Scientist: The target is a STAS domain-containing protein from Enterobacterales: MSDQLRWELKAEQLCLIGELERETLLPLWQQRELVMERVESIDVSALERVDSGGLALLVHLRQIAIRHGRKPRFTGINDKLNSLIALYNLQKIISSSD

The starting nanobody, numbered sequentially along its chain, is: QVQLVESGGGSVQAGGSLRLSCAASGVISSIEAMGWFRQAPGKQREFVAAIMIGSGSTYYADSVKGRFTITRDNAKNTMYLQMDSLKPEDTAVYYCNALTEDASGYLDVYWGQGTQVTVSS

Every structure and binding outcome here comes from prediction rather than measurement.

The first round changes binder Asn97 to Met and Gly105 to Asp, both in CDR3. The asparagine grazes target Ser83 and Leu87, the glycine target Arg22 and Asp51. What happens?

Colleague: Predicted binding is reduced, and no reliable pose emerges. Larger side chains may crowd these spots.

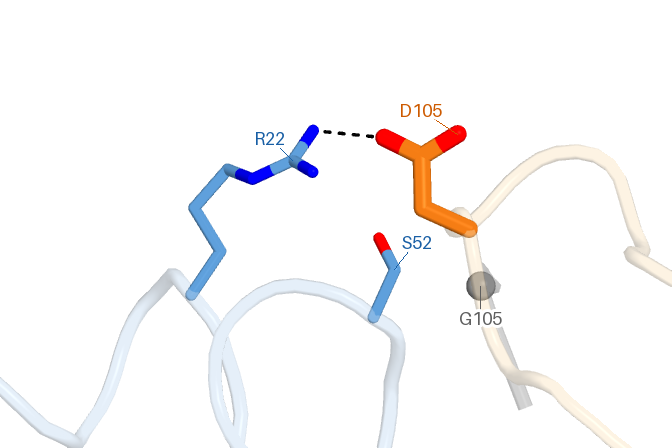
Gly105 to Asp near target Arg22 and Ser52, with old side chains gray, new ones orange and target residues blue. Only one of the repeated predictions is pictured each time, with dashes for its possible hydrogen bonds; the text counts only contacts that most of the models share.

Scientist: What about Met52 to Leu in CDR2, with Tyr106 to His and Leu107 to Glu in CDR3? On the target, the methionine touches Tyr88, the tyrosine Arg49 and Lys80, and the leucine Asp51, Lys80, Leu84 and Tyr88.

Colleague: That is a poorer predicted binder. Its placement is uncertain, so contacts cannot explain why.

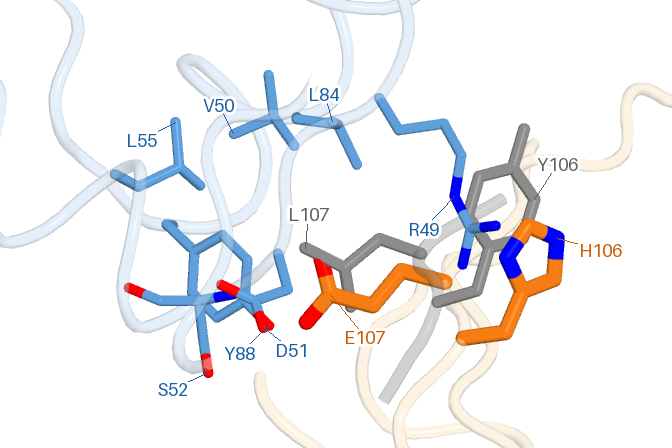
Leu107 to Glu and Tyr106 to His, overlaid near target Arg49, Asp51 and Leu84.

Scientist: And Tyr59 to Leu in CDR2, with Leu99 to Tyr in CDR3? Tyr59 hydrogen-bonds to the target backbone at Leu87 and Asn89, while Leu99 rests against target Leu84, Leu87 and Tyr88.

Colleague: The calculation disfavors the pair and finds no dependable pose. Leucine's side chain cannot make those hydrogen bonds, which may contribute.

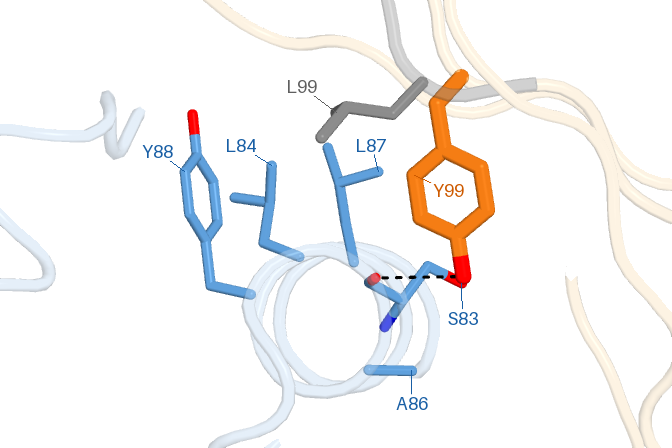
Leu99 to Tyr near target Leu84, Leu87 and Tyr88.

Scientist: Suppose Tyr59 to Asn accompanies Tyr106 to His and Leu107 to Glu, starting from those same contacts?

Colleague: Predicted affinity increases, making this the baseline. Glu107 forms a salt bridge with target Arg22 and hydrogen-bonds to target Ser52. Asn59 hydrogen-bonds to the target's Asn89 and Ala86 backbone, while His106 makes only glancing contact. The polar gains plausibly outweigh lost packing, though His106 and Glu107 did not suffice in round two.

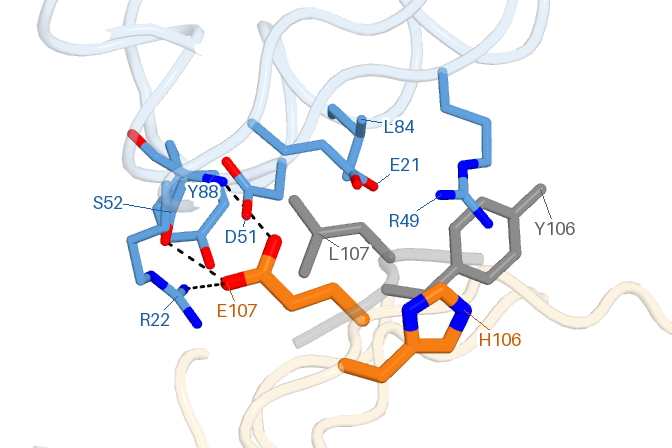
Leu107 to Glu and Tyr106 to His near target Arg22, Arg49 and Ser52.

Scientist: Next come Met52 to Leu, Leu99 to Trp and, also in CDR3, Ser104 to Asn. Met52 now skims target Leu87 and Tyr88, Leu99 meets target Leu84 and Tyr88, and Ser104 has no lasting contact.

Colleague: Predicted affinity decreases sharply. Without a trustworthy structure, the cause stays open.

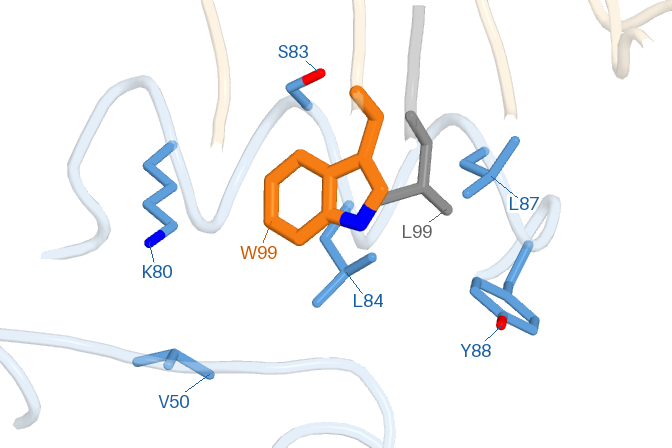
Leu99 to Trp near target Lys80, Leu84 and Tyr88.

Scientist: What if Met52 to Leu and Leu99 to Trp come instead with Val109 to Ala? That CDR3 valine only brushes target Ser83.

Colleague: This is a better predicted binder and becomes the baseline. Leu52 lies against target Tyr88, Trp99 against target Lys80 and Leu84, and Ala109 against that same lysine. Alanine may make room for the bulky indole, but keeping Ser104 also distinguishes this round from the previous one.

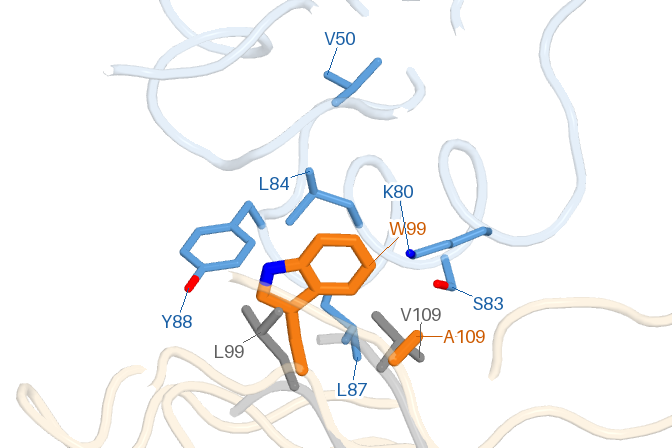
Leu99 to Trp and Val109 to Ala near target Lys80, Ser83 and Leu84.

Scientist: How about Leu52 to Asp, Trp99 to Phe and Glu107 to Asp? The first two residues provide that packing, and the glutamate engages target Arg22 and Ser52.

Colleague: Together they are predicted to be very harmful, leaving no convincing pose. A charge may sit badly against target Tyr88, and the smaller replacements at 99 and 107 may not reach their partners.

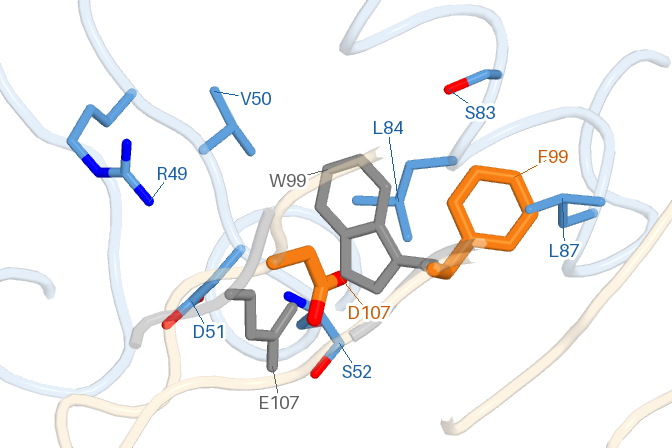
Glu107 to Asp and Trp99 to Phe, overlaid near target Ser52 and Leu84.

Scientist: And reverting Asn59 to Tyr and Trp99 to Leu? The asparagine now bonds to target Leu87's backbone, and the tryptophan covers target Lys80 and Leu84.

Colleague: Predicted binding is greatly reduced, with no settled pose. Both residues suited the starting design, so context probably matters: leucine may leave a gap now that binder position 109 is small.

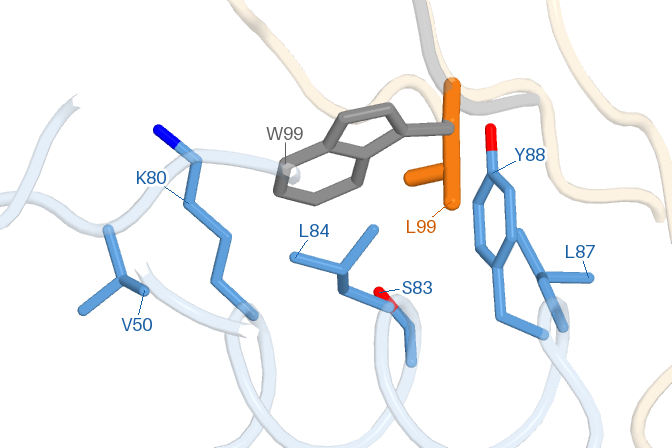
Trp99 to Leu, overlaid near target Lys80, Leu84 and Leu87.

Scientist: Consider Ala50 to Val, Asn97 to Gln and Gly105 to Arg. Ala50, in CDR2, sits against target Leu87. Asn97 grazes target Ser83 and Leu87, and Gly105 target Arg22.

Colleague: The calculation strongly disfavors them and cannot place the binder reliably. All three add bulk, which suggests crowding.

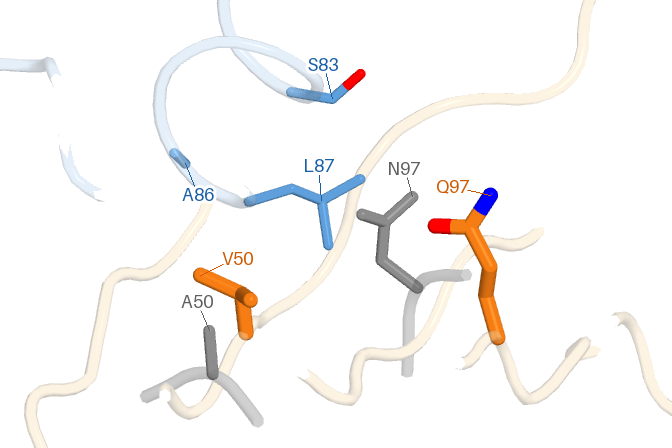
Ala50 to Val and Asn97 to Gln near target Ser83, Ala86 and Leu87.

Scientist: Within CDR3, what of Gly105 to Lys, Glu107 to Gln and Asp108 to Glu? The glycine brushes target Arg22, while the acids form salt bridges with target Arg22 and Lys80, respectively.

Colleague: Predicted affinity decreases. Lys105 pairs with target Glu21 and Glu23 but approaches the target's positive Arg49. Gln107 and Glu108 lose the earlier salt bridges, and the new pairings apparently do not compensate.

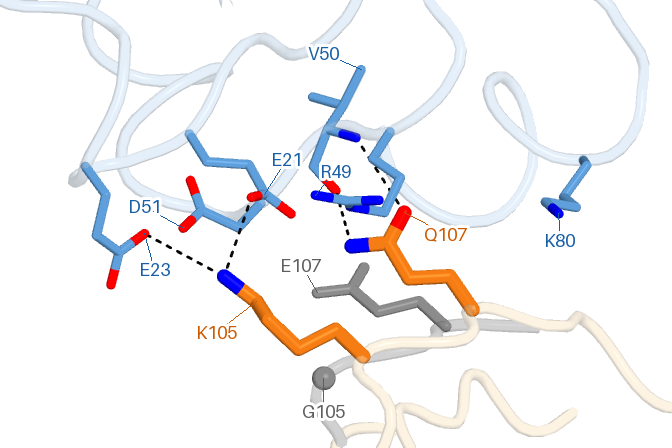
Glu107 to Gln and Gly105 to Lys, overlaid near target Glu21, Glu23 and Arg49.

Scientist: Then Leu52 to Arg, Asn59 to Tyr and Glu107 to Leu? Their current target partners include Tyr88, Asn89 and Arg22, respectively.

Colleague: That makes a much poorer predicted binder, with no clear pose. Leucine cannot keep the glutamate's salt bridge, and arginine may fit the hydrophobic patch badly.

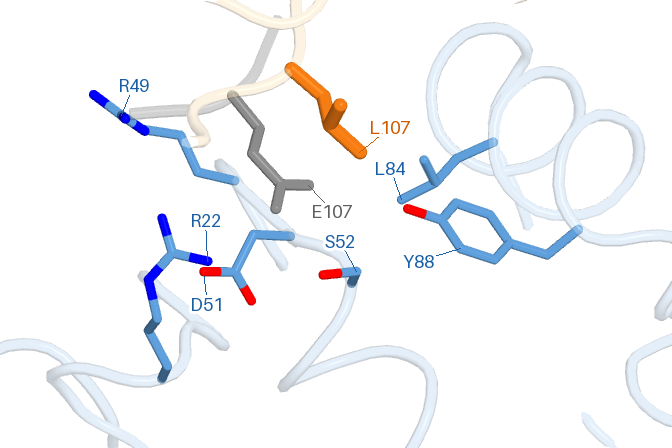
Glu107 to Leu near target Arg22, Asp51 and Ser52.

Scientist: What follows from Ala50 to Gly, His106 to Leu and Asp108 to Asn? On the target, the alanine touches Leu87, the histidine now hydrogen-bonds to Arg49, and the aspartate pairs with Lys80.

Colleague: Predicted binding is severely reduced. No dependable structure results, but each mutation plausibly removes a useful contact.

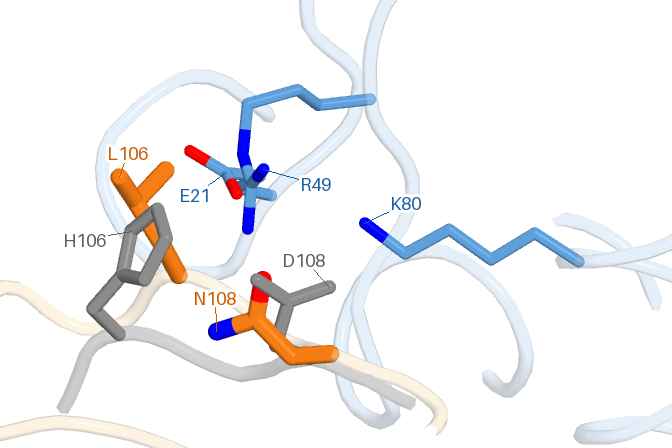
Asp108 to Asn and His106 to Leu, overlaid near target Glu21, Arg49 and Lys80.

Scientist: And Glu32 to Met in CDR1, with Asn59 to Gly and Asp108 to Pro? Glu32 skims target Tyr88, while the others hold the target's Leu87 backbone and Lys80.

Colleague: These are heavily disfavored by the calculation, and the pose is unresolved. Lost polar contacts could be responsible, or proline could distort CDR3.

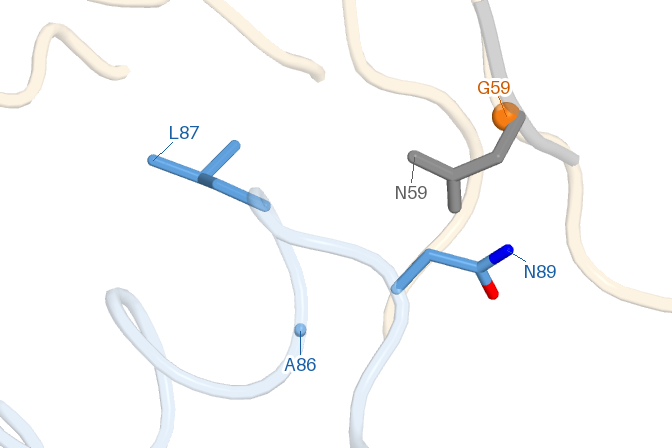
Asn59 to Gly, overlaid near target Ala86, Leu87 and Asn89.

Scientist: Take His106 to Glu and Glu107 to Tyr. The histidine contacts target Arg49, the existing glutamate target Arg22 and Ser52.

Colleague: Predicted affinity decreases steeply, without a credible pose. An acid moved one position along probably cannot reproduce Glu107's geometry.

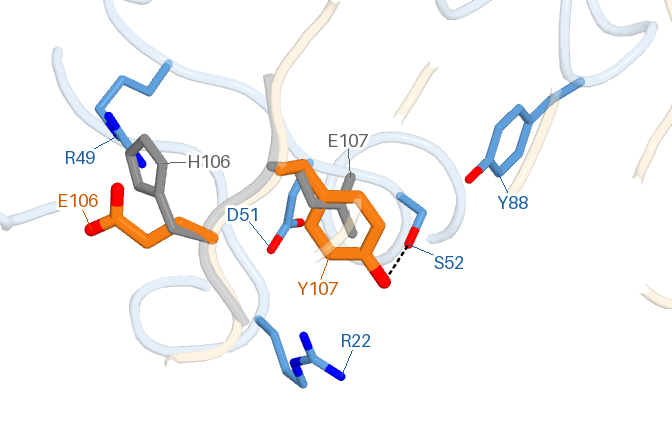
Glu107 to Tyr and His106 to Glu near target Arg22, Arg49 and Ser52.

Scientist: In CDR1, what about Ile28 to Thr and Ala33 to Gly? Ile28 has no consistent contact, and Ala33 leans on target Leu87 and Tyr88.

Colleague: Predicted binding is improved, and both carry forward. Thr28 still has no steady partner, and Gly33 scarcely reaches target Leu87. Binder Leu52 now packs against that leucine, and framework Arg45 against target Asp79, although binder Glu101 loses its salt bridge to target Arg22. Removing a methyl group may let the interface resettle, but neither mutation is tested alone.

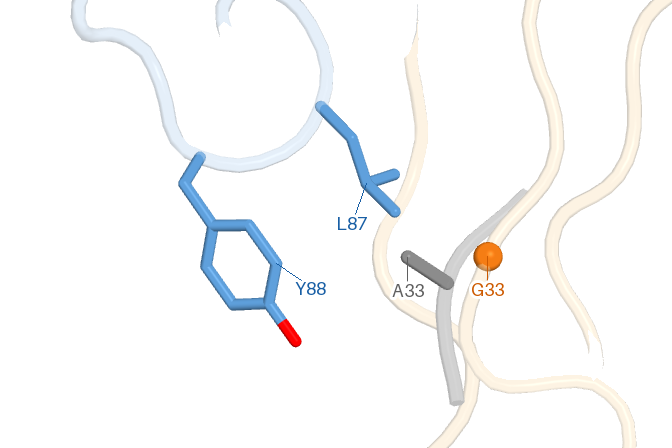
Ala33 to Gly near target Leu87 and Tyr88.

Scientist: How do Glu107 to Ser and Asp108 to Ser fare? The acids still pair with target Arg22 and Lys80.

Colleague: They are predicted to be harmful. Ser107 touches target Asp51, and Ser108 only grazes target Lys80. Losing both salt bridges is the likely cost.

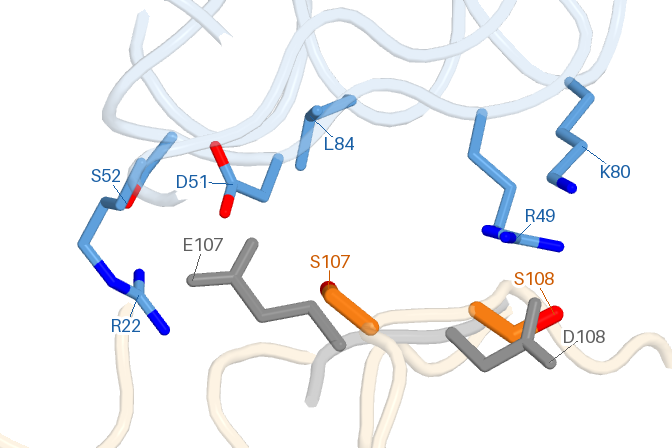
Glu107 to Ser and Asp108 to Ser near target Arg22, Asp51 and Lys80.

Scientist: Which design comes out best overall?

Colleague: The baseline from round fifteen, a far better predicted binder than the start. It carries Thr28, Gly33, Leu52, Asn59, Trp99, His106, Glu107 and Ala109: QVQLVESGGGSVQAGGSLRLSCAASGVTSSIEGMGWFRQAPGKQREFVAAILIGSGSTNYADSVKGRFTITRDNAKNTMYLQMDSLKPEDTAVYYCNAWTEDASGHEDAYWGQGTQVTVSS

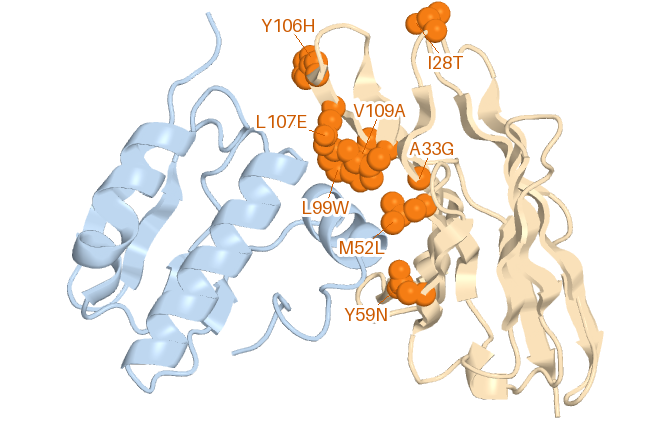
The final complex, with the target pale blue, the binder pale orange and side chains that differ from the start as orange spheres.

Scientist: So what does this target want from a binder?

Colleague: The predictions favor hydrophobic cover over target Leu84, Leu87 and Tyr88, supplied by binder Ala50, Leu52 and Trp99, with small residues at 33 and 109. Framework Phe37, Arg45, Phe47 and Trp111 extend the contact surface.

Around that patch, they favor matched polar side chains: Glu107 for target Arg22 and Ser52, Asp108 for target Lys80, His106 for target Arg49, and Asn59 for the target backbone at Ala86.

Because the mutations come in groups, individual effects remain inferences. Still, the predictions disfavor combinations that neutralize or resize the binder's acids at 107 and 108, put charge at 52, shrink Trp99 while Ala109 is present, or enlarge positions 50, 97 and 105.